The binder covers a surface of short β-strands and flanking loops on its target, 2,3,4,5-tetrahydropyridine-2,6-carboxylate N-succinyltransferase from Pseudomonadota. Valines, a tyrosine and a proline offer nonpolar patches there, with charged side chains and exposed backbone nearby.

Target sequence: MIVEEGSVISMGVYLGQSTKIYDRETGEVHYGRVPAGSVVVSGNLPSKDGKYSLYCAVIVKKVDAKTRW

The starting design, a helical minibinder of 91 residues: SPAARARNRRLIREAHALIGRIRRADTVESRWLLMLDFIAAALDLAPSPRSIRVVERGRRLAQDLHRRYGDVYRSPAQNASFILARLRAGQ

The two are predicted to dock like this:
């Protein structure tokens, strides 16, 4: 698992090699890398019908000049 | 600063608007995506009583959705709780 520079990881986020990473901007899931300047929170990725969910990390946005944590 | 306060007021308005949109949403996915947008806005809030109130409202909504519709809404409630802890610590 690679977390690139400038990323901000919220409390309670798990990042393993098999952790789904949902990118809010693209709607895609990927693995193994958090791109530079990502703001990451924990999530529960819903199934299509909403009957179950799977743990994921979510890139909710990119860091801007005023992002404070 | 006046600019920082103006930005914070805009974020508070956005957060309130997102709560309304979440309540009106009719699918699991649309509510989930709007909750993500709410959390993204809430993460940028500066400490203030109004910031705390809007995040408290969002957390109650997320808790209610989690209770009604299940685990897909658990993380937004947890994320709102972490944000509240930060805002309250900043006074």
């Amino acid at each position: 698992m690679i977390v690139e520079e400038g990323s901000v990881i919220s409390m309670g986020v798990y990042l393993g090699q098999s952790t789904k990473i949902y990118d809010r901007e693209t709607g895609e899931v990927h693995y193994g890398r958090v791109p530079a300047g990502s703001v990451v929170v924990s999530g529960n990725l819903p199934s299509k019908d909403g009957k179950y969910s799977l743990y994921c990390a979510v890139i909710v946005k990119k860091v801007d000049a005023k992002t404070r944590w | 600063s006046p600019a920082a306060r103006a930005r914070n007021r805009r974020l508070i308005r956005e957060a309130h608007a997102l709560i309304g949109r979440i309540r009106r949403a009719d699918t699991v996915e649309s509510r989930w995506l709007l909750m993500l947008d709410f959390i993204a806005a809430a993460l940028d809030l500066a400490p203030s009583p109004r910031s705390i109130r809007v995040v408290e409202r969002g957390r109650r909504l997320a808790q209610d959705l989690h209770r009604r519709y299940g685990d897909v809404y658990r993380s937004p409630a947890q994320n709102a709780s972490f944000i509240l802890a930060r805002l309250r610590a900043g006074q």

All structures and binding changes here come from a computational model, and none is measured.

The binder's helix 2 lays Trp32, Leu33, Leu36 and Ala40 across the strands, while its Asp37 and Asp44 pair with target Arg24 and Lys61. Helix 4 hydrogen-bonds to target Ser42 and Asn44. Each mutant is made from and compared with the reference, the best design so far, which is initially the starting design.

## Mutant 1: positions 32, 36 and 75

Do Trp32Thr, Leu36Trp and Ser75Asn leave binding intact? No, they are predicted to impair it severely.

In the reference, binder Trp32 rests against target Tyr22, Asn44, Leu45 and Pro46, and binder Leu36 meets target Tyr22, Arg24, Val58 and Val60. The binder's Trp32 and Ser75 also hydrogen-bond to target Asn44. The mutant cannot be placed reliably, so its contacts are unknown. Removing one large ring and inserting another a turn away plausibly spoils the fit, though no replacement can be blamed alone.

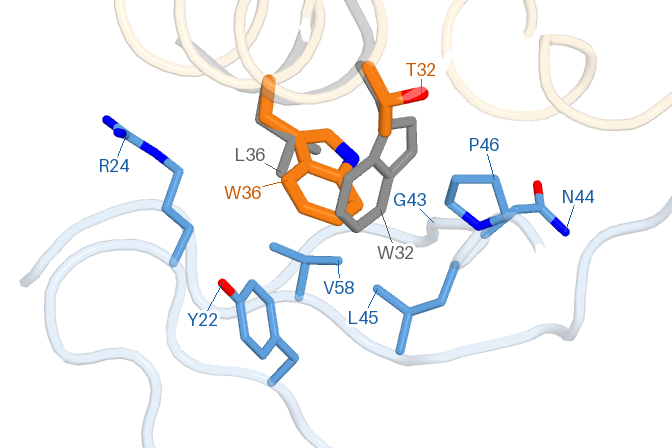
Leu36Trp and Trp32Thr near target Tyr22, Asn44, Pro46 and Val58, with old side chains in gray, new ones in orange and target residues in blue. Dashes in these pictures mark polar contacts in a single prediction; the text follows the consensus of the predictions, so the two can differ.

## Mutant 2: positions 7 and 33

Do Arg7Leu and Leu33Phe render the binder less effective? Yes, far less effective in the model.

Binder Arg7 forms a salt bridge with target Asp64 and leans on target Lys66, whereas the uncharged leucine finds no lasting partner. Binder Phe33 keeps leucine's contact with target Tyr22 but loses target Arg24. The binder's Val28, Trp32 and Leu36 also lose some packing, which suggests that helix 2 sits less well despite new contacts elsewhere.

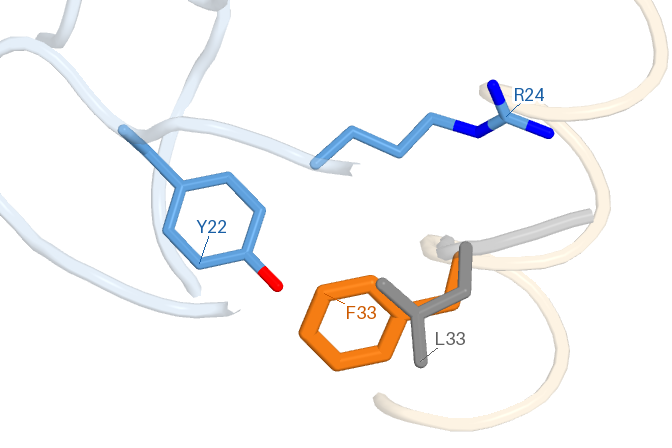
Leu33Phe beside target Tyr22 and Arg24.

## Mutant 3: positions 37 and 79

Would you expect Asp37Ser and Asn79His to help the binder engage the target? No, they are predicted to hinder it greatly.

Binder Asp37 pairs with target Arg24, and binder Asn79 hydrogen-bonds to the backbone and side chain of target Ser42. Serine has no charge to offer, and histidine holds its polar atoms differently from asparagine. Either could matter, but no dependable complex emerges to show it.

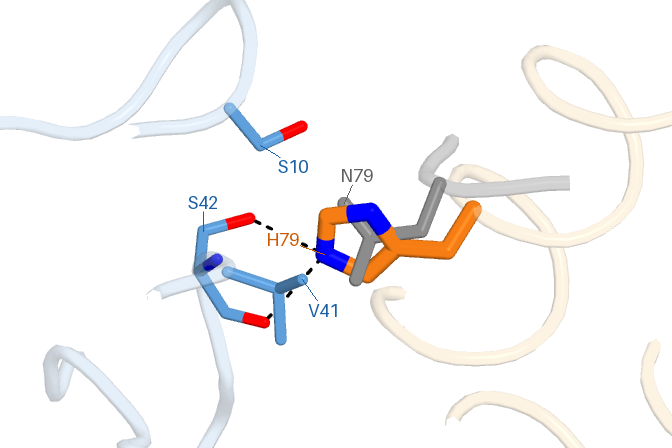
Asn79His with target Ser10, Val41 and Ser42.

## Mutant 4: positions 33, 36 and 39

Which way does affinity move with Leu33Phe, Leu36Met and Ile39Glu? The computed affinity moves sharply downward.

The two binder leucines together cover target Tyr22, Arg24, Val58 and Val60, while binder Ile39 just grazes target Val41. The mutant's placement is uncertain. Reshaping this nonpolar face while putting a charge near a valine may be more than it tolerates.

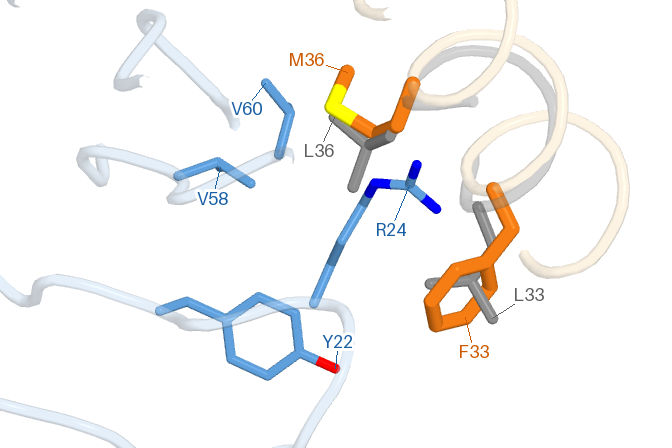
Leu36Met and Leu33Phe with target Tyr22, Arg24, Val58 and Val60.

## Mutant 5: positions 40, 74 and 82

Weaker or stronger: the binder with Ala40Glu, Arg74Lys and Phe82Ser? Much weaker, by prediction.

Binder Ala40 sits against target Val60, with its backbone hydrogen-bonded to target Lys61. Binder Arg74 brushes target Asn44, and binder Phe82 lies against target Met11. Again there is no trustworthy bound structure. Glutamate may be hard to accommodate beside the valine, but the other replacements could contribute.

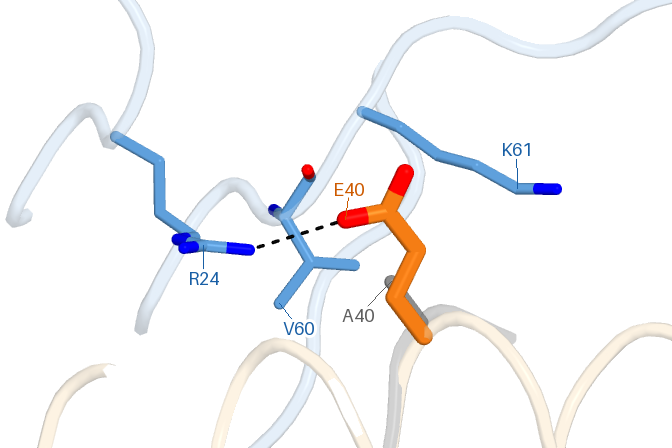
Ala40Glu near target Arg24, Val60 and Lys61.

## Mutant 6: positions 24, 29 and 72

Do the binder replacements Arg24Ala, Glu29Arg and Val72Thr strengthen its hold? Yes, predicted binding strengthens, and this mutant becomes the reference.

In a binder loop, Val72 touches target Pro46 and Ser53. Threonine, similar in shape but more polar, keeps the proline contact and gains a backbone hydrogen bond to that serine. Binder Arg29 lightly reaches target Tyr22, Leu45 and Pro46, where glutamate has no stable contact. Binder position 24, in helix 1, stays off the interface. The new bond is a plausible contributor, although its effect is not isolated.

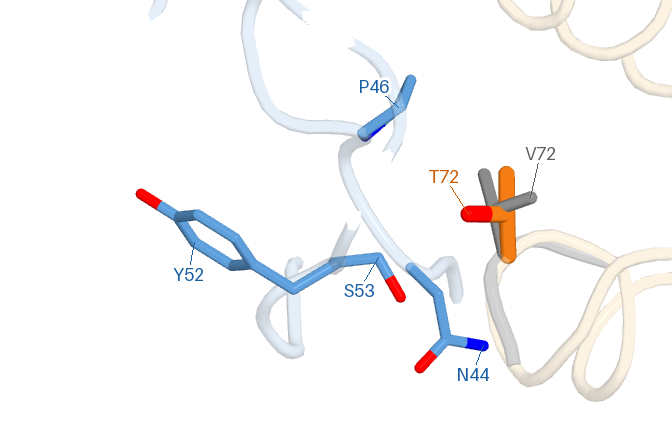
Val72Thr among target Asn44, Pro46, Tyr52 and Ser53.

## Mutant 7: positions 72 and 82

Do Thr72Ile and Phe82Met leave binding intact? No, modelled binding is impaired.

Binder Ile72 touches target Pro46 and Ser53 but lacks threonine's backbone hydrogen bond. Binder Met82 meets target Met11, as phenylalanine does. The lost bond is the more visible difference and may explain part of the decline.

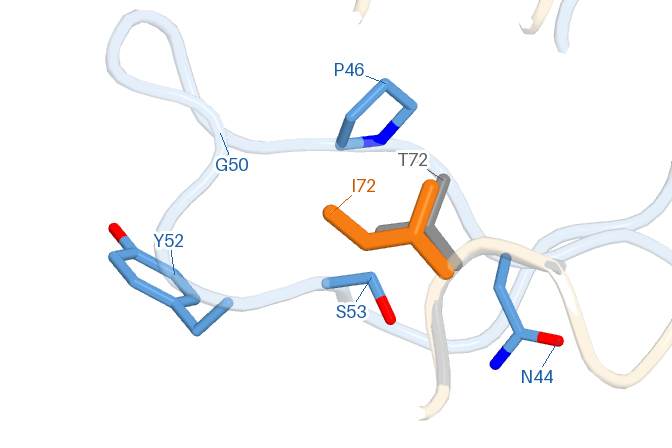
Thr72Ile with target residues including Pro46, Gly50 and Ser53.

## Mutant 8: positions 7, 33 and 79

Do Arg7Glu, Leu33Arg and Asn79Thr make the binder less effective? No, it is predicted to be about equally effective, and the reference stays.

Binder Glu7 trades the salt bridge with target Asp64 for one with target Lys66. Binder Arg33 leaves target Tyr22 and hydrogen-bonds to the backbone of target Arg24, bringing like charges close. Binder Thr79 exchanges bonds to target Ser42 for contact with target Val41, while binder Ser75 picks up that serine. The binder's Leu36 and Ala40 lose target Val60, and the backbone bond to target Lys61 goes too. Gains and losses apparently cancel.

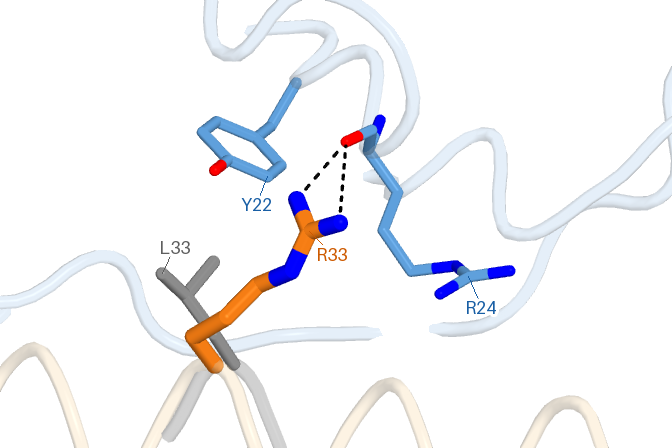
Leu33Arg beside target Tyr22 and Arg24.

## Mutant 9: positions 33, 36 and 82

Would you expect Leu33Glu, Leu36Gln and Phe82Trp to help engagement? No, the model expects them to hinder it.

Binder Glu33 gains a salt bridge with target Arg24 and a hydrogen bond to target Tyr22, and binder Trp82 reaches target Trp69 as well as Met11. However, binder Gln36 retains only target Arg24, giving up the tyrosine and both valines. Polar groups pay a price for leaving water, so the new bonds may not make up for the lost nonpolar packing.

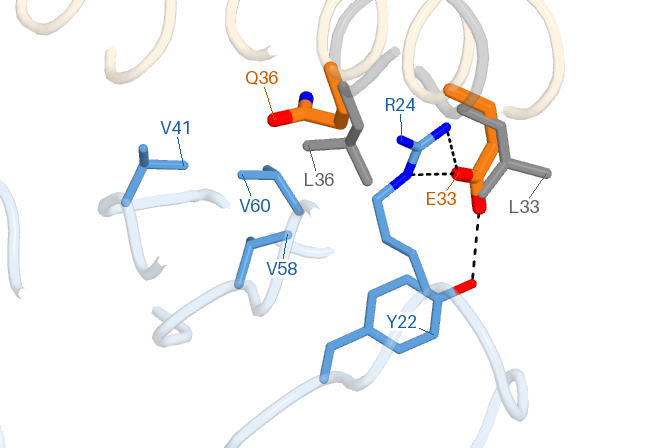
Leu36Gln and Leu33Glu with target Tyr22, Arg24, Val41, Val58 and Val60.

## Mutant 10: positions 33 and 86

In which direction do Leu33Phe and Arg86Phe move affinity? Downward, according to the prediction.

Binder Phe33 again keeps target Tyr22 and loses target Arg24. In helix 4, binder position 86 switches from target Trp69 to Arg68. Although binder Arg29 makes fuller contact, binder Leu36 loses target Val60, and the binder's Ala40 and Thr72 lose their backbone hydrogen bonds. The rings may shift how the whole binder sits.

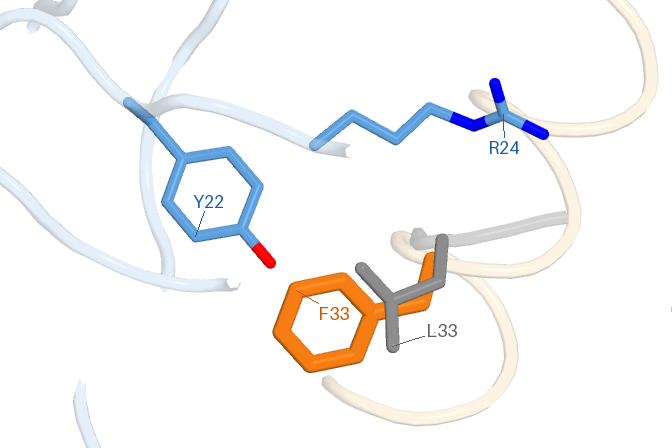
Leu33Phe with target Tyr22 and Arg24.

## Mutant 11: positions 76 and 77

Is the binder weaker or stronger with Pro76Asp and Ala77Val? Stronger in the model, so both replacements join the reference.

Neither of these helix 4 positions has a steady contact with the target, before or after. Elsewhere, binder Thr72 now hydrogen-bonds to target Ser53 through its side chain instead of its backbone, and binder Leu36 loses target Tyr22 and Arg24. These contacts do not clearly explain the gain. Removing a proline might let the helix and nearby loop settle differently.

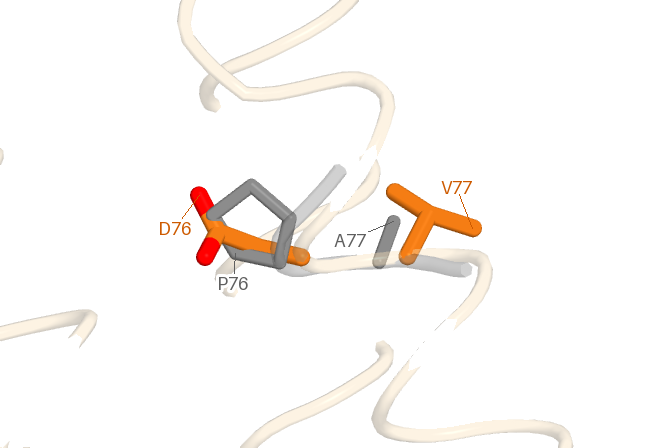
Pro76Asp and Ala77Val, with no target residue near enough to be drawn.

## Mutant 12: positions 33 and 72

Do Leu33Trp and Thr72Tyr strengthen the binder's hold? No, computed binding gets much weaker.

Binder Trp33 keeps target Tyr22 and Arg24 and adds a backbone hydrogen bond to the latter. Binder Tyr72 still touches target Ser53 but loses both the bond to it and the contact with target Pro46. Binder Ala40 also loses its bond to target Lys61. The added bulk probably interferes with close seating.

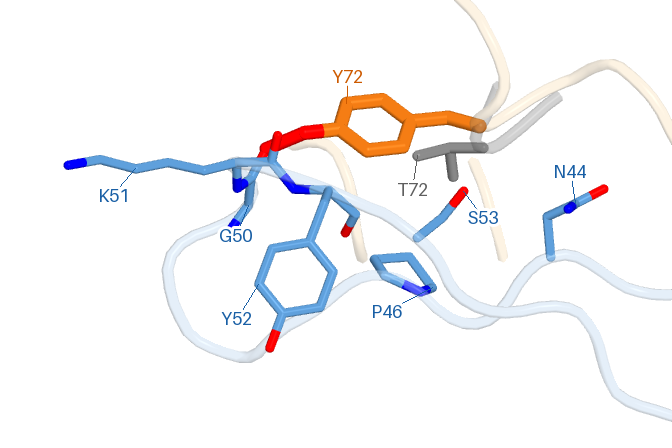
Thr72Tyr with target residues including Pro46, Tyr52 and Ser53.

## Mutant 13: positions 37 and 82

Is binding left intact by Asp37Ala and Phe82Leu? No, it is predicted to suffer badly.

Binder Ala37 cannot form the salt bridge and only skims target Arg24, which also slips away from binder Leu33. The bond from binder Ala40 to target Lys61 disappears too. Since binder Leu82 preserves the contact with target Met11, the missing charge is the likelier cause, though it is not tested alone.

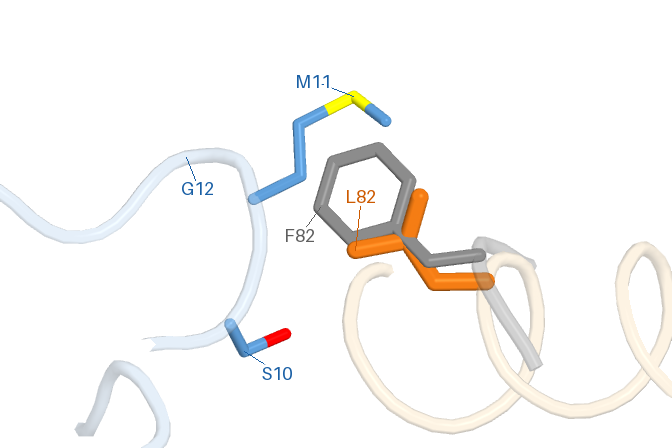
Phe82Leu near target Ser10, Met11 and Gly12.

## Mutant 14: positions 40 and 82

Do Ala40Asn and Phe82Ser render the binder less effective? No, it is modelled as about equally effective, and neither replacement is kept.

Binder Asn40 stays against target Val60 and hydrogen-bonds to that residue's backbone and to target Lys61. Binder Ser82 lets go of target Met11. The new bonds may offset that loss, or the methionine contact may matter little. Either way, Phe82Ser, also present in mutant 5, is not always accompanied by a decline.

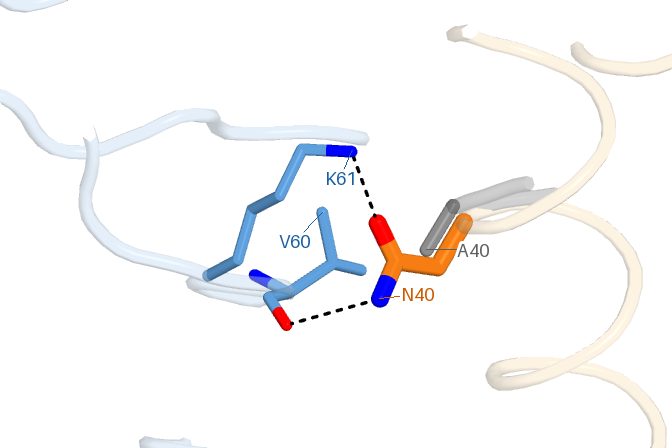
Ala40Asn beside target Val60 and Lys61.

## Mutant 15: positions 29 and 37

Should Arg29Lys and Asp37Leu help the binder engage the target? No, they are expected to hinder it severely.

Lysine keeps the charge of binder Arg29, which has only glancing contact with target Tyr22, Leu45 and Pro46. Leucine removes the charge that pairs binder Asp37 with target Arg24. The mutant has no reliable placement, but the outcome fits the earlier losses of this aspartate.

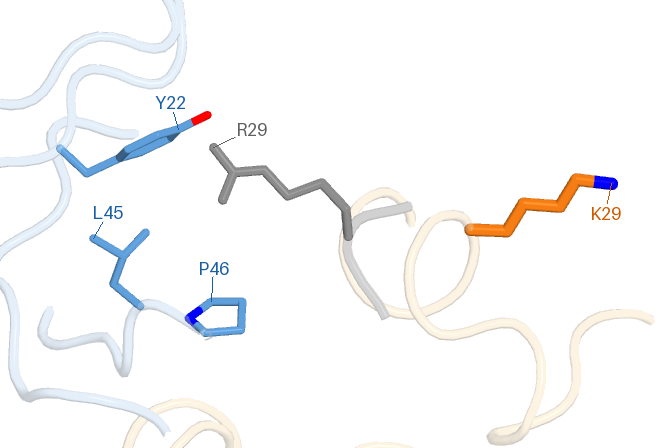
Arg29Lys, laid onto the reference's pose, near target Tyr22, Leu45 and Pro46.

## Mutant 16: positions 28, 36 and 44

Where does affinity go with Val28Ala, Leu36Met and Asp44Ala? Predicted affinity falls steeply.

Shortening binder Val28 removes its contacts with target Pro46 and Gly50. Binder Ala44 gives up the salt bridge to target Lys61, which also loses its bond to binder Ala40. Binder Met36 meets target Val58, as leucine does. Helix 2 seems to lose support toward both ends.

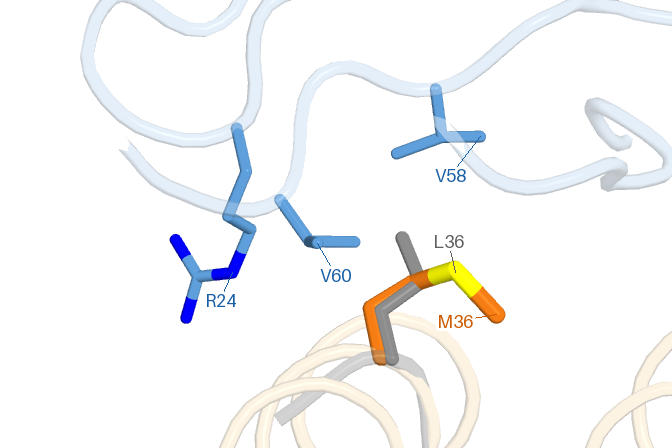
Leu36Met with target Arg24, Val58 and Val60.

## What the target wants

The best design is mutant 11, which carries Arg24Ala, Glu29Arg, Val72Thr, Pro76Asp and Ala77Val. It is predicted to bind far better than the starting design, with a confidently modelled interface.

Its sequence: SPAARARNRRLIREAHALIGRIRAADTVRSRWLLMLDFIAAALDLAPSPRSIRVVERGRRLAQDLHRRYGDTYRSDVQNASFILARLRAGQ

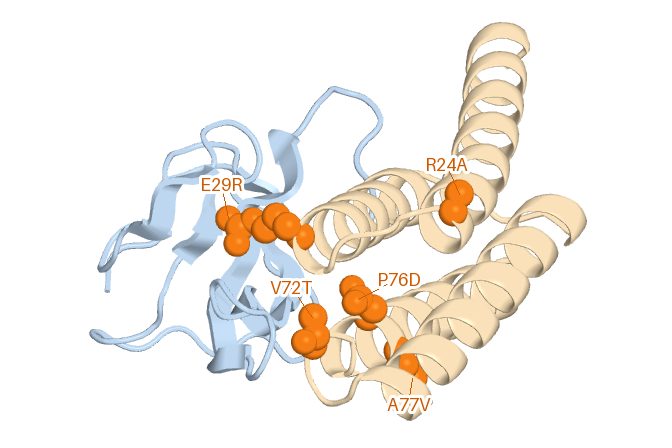
The whole final complex, with the target in pale blue, the binder in pale orange and side chains that differ from the start as orange spheres.

The predictions favor a nonpolar face on the binder's helix 2: Val28 and Trp32 around target Pro46, Leu33 against target Tyr22, Leu36 on target Val58, Ala40 on target Val60 and Leu43 on target Trp69. They also favor acids at binder positions 37 and 44, facing target Arg24 and Lys61, and a charge at binder position 7 that pairs with target Asp64 or Lys66. A compact polar residue suits binder position 72 beside target Ser53, while the binder's Ser75 and Asn79 supply hydrogen bonds to target Asn44 and Ser42.

Mutants fare worse whenever they remove the binder's Asp37, replace its Leu36, put an aromatic ring at its position 33 or enlarge its Thr72, although these replacements always come with others. Binder positions 40, 79 and 82 accept change in some combinations. Overall, the predictions favor preserving the central packing and salt bridges and seeking gains at the edge of the interface and just behind it.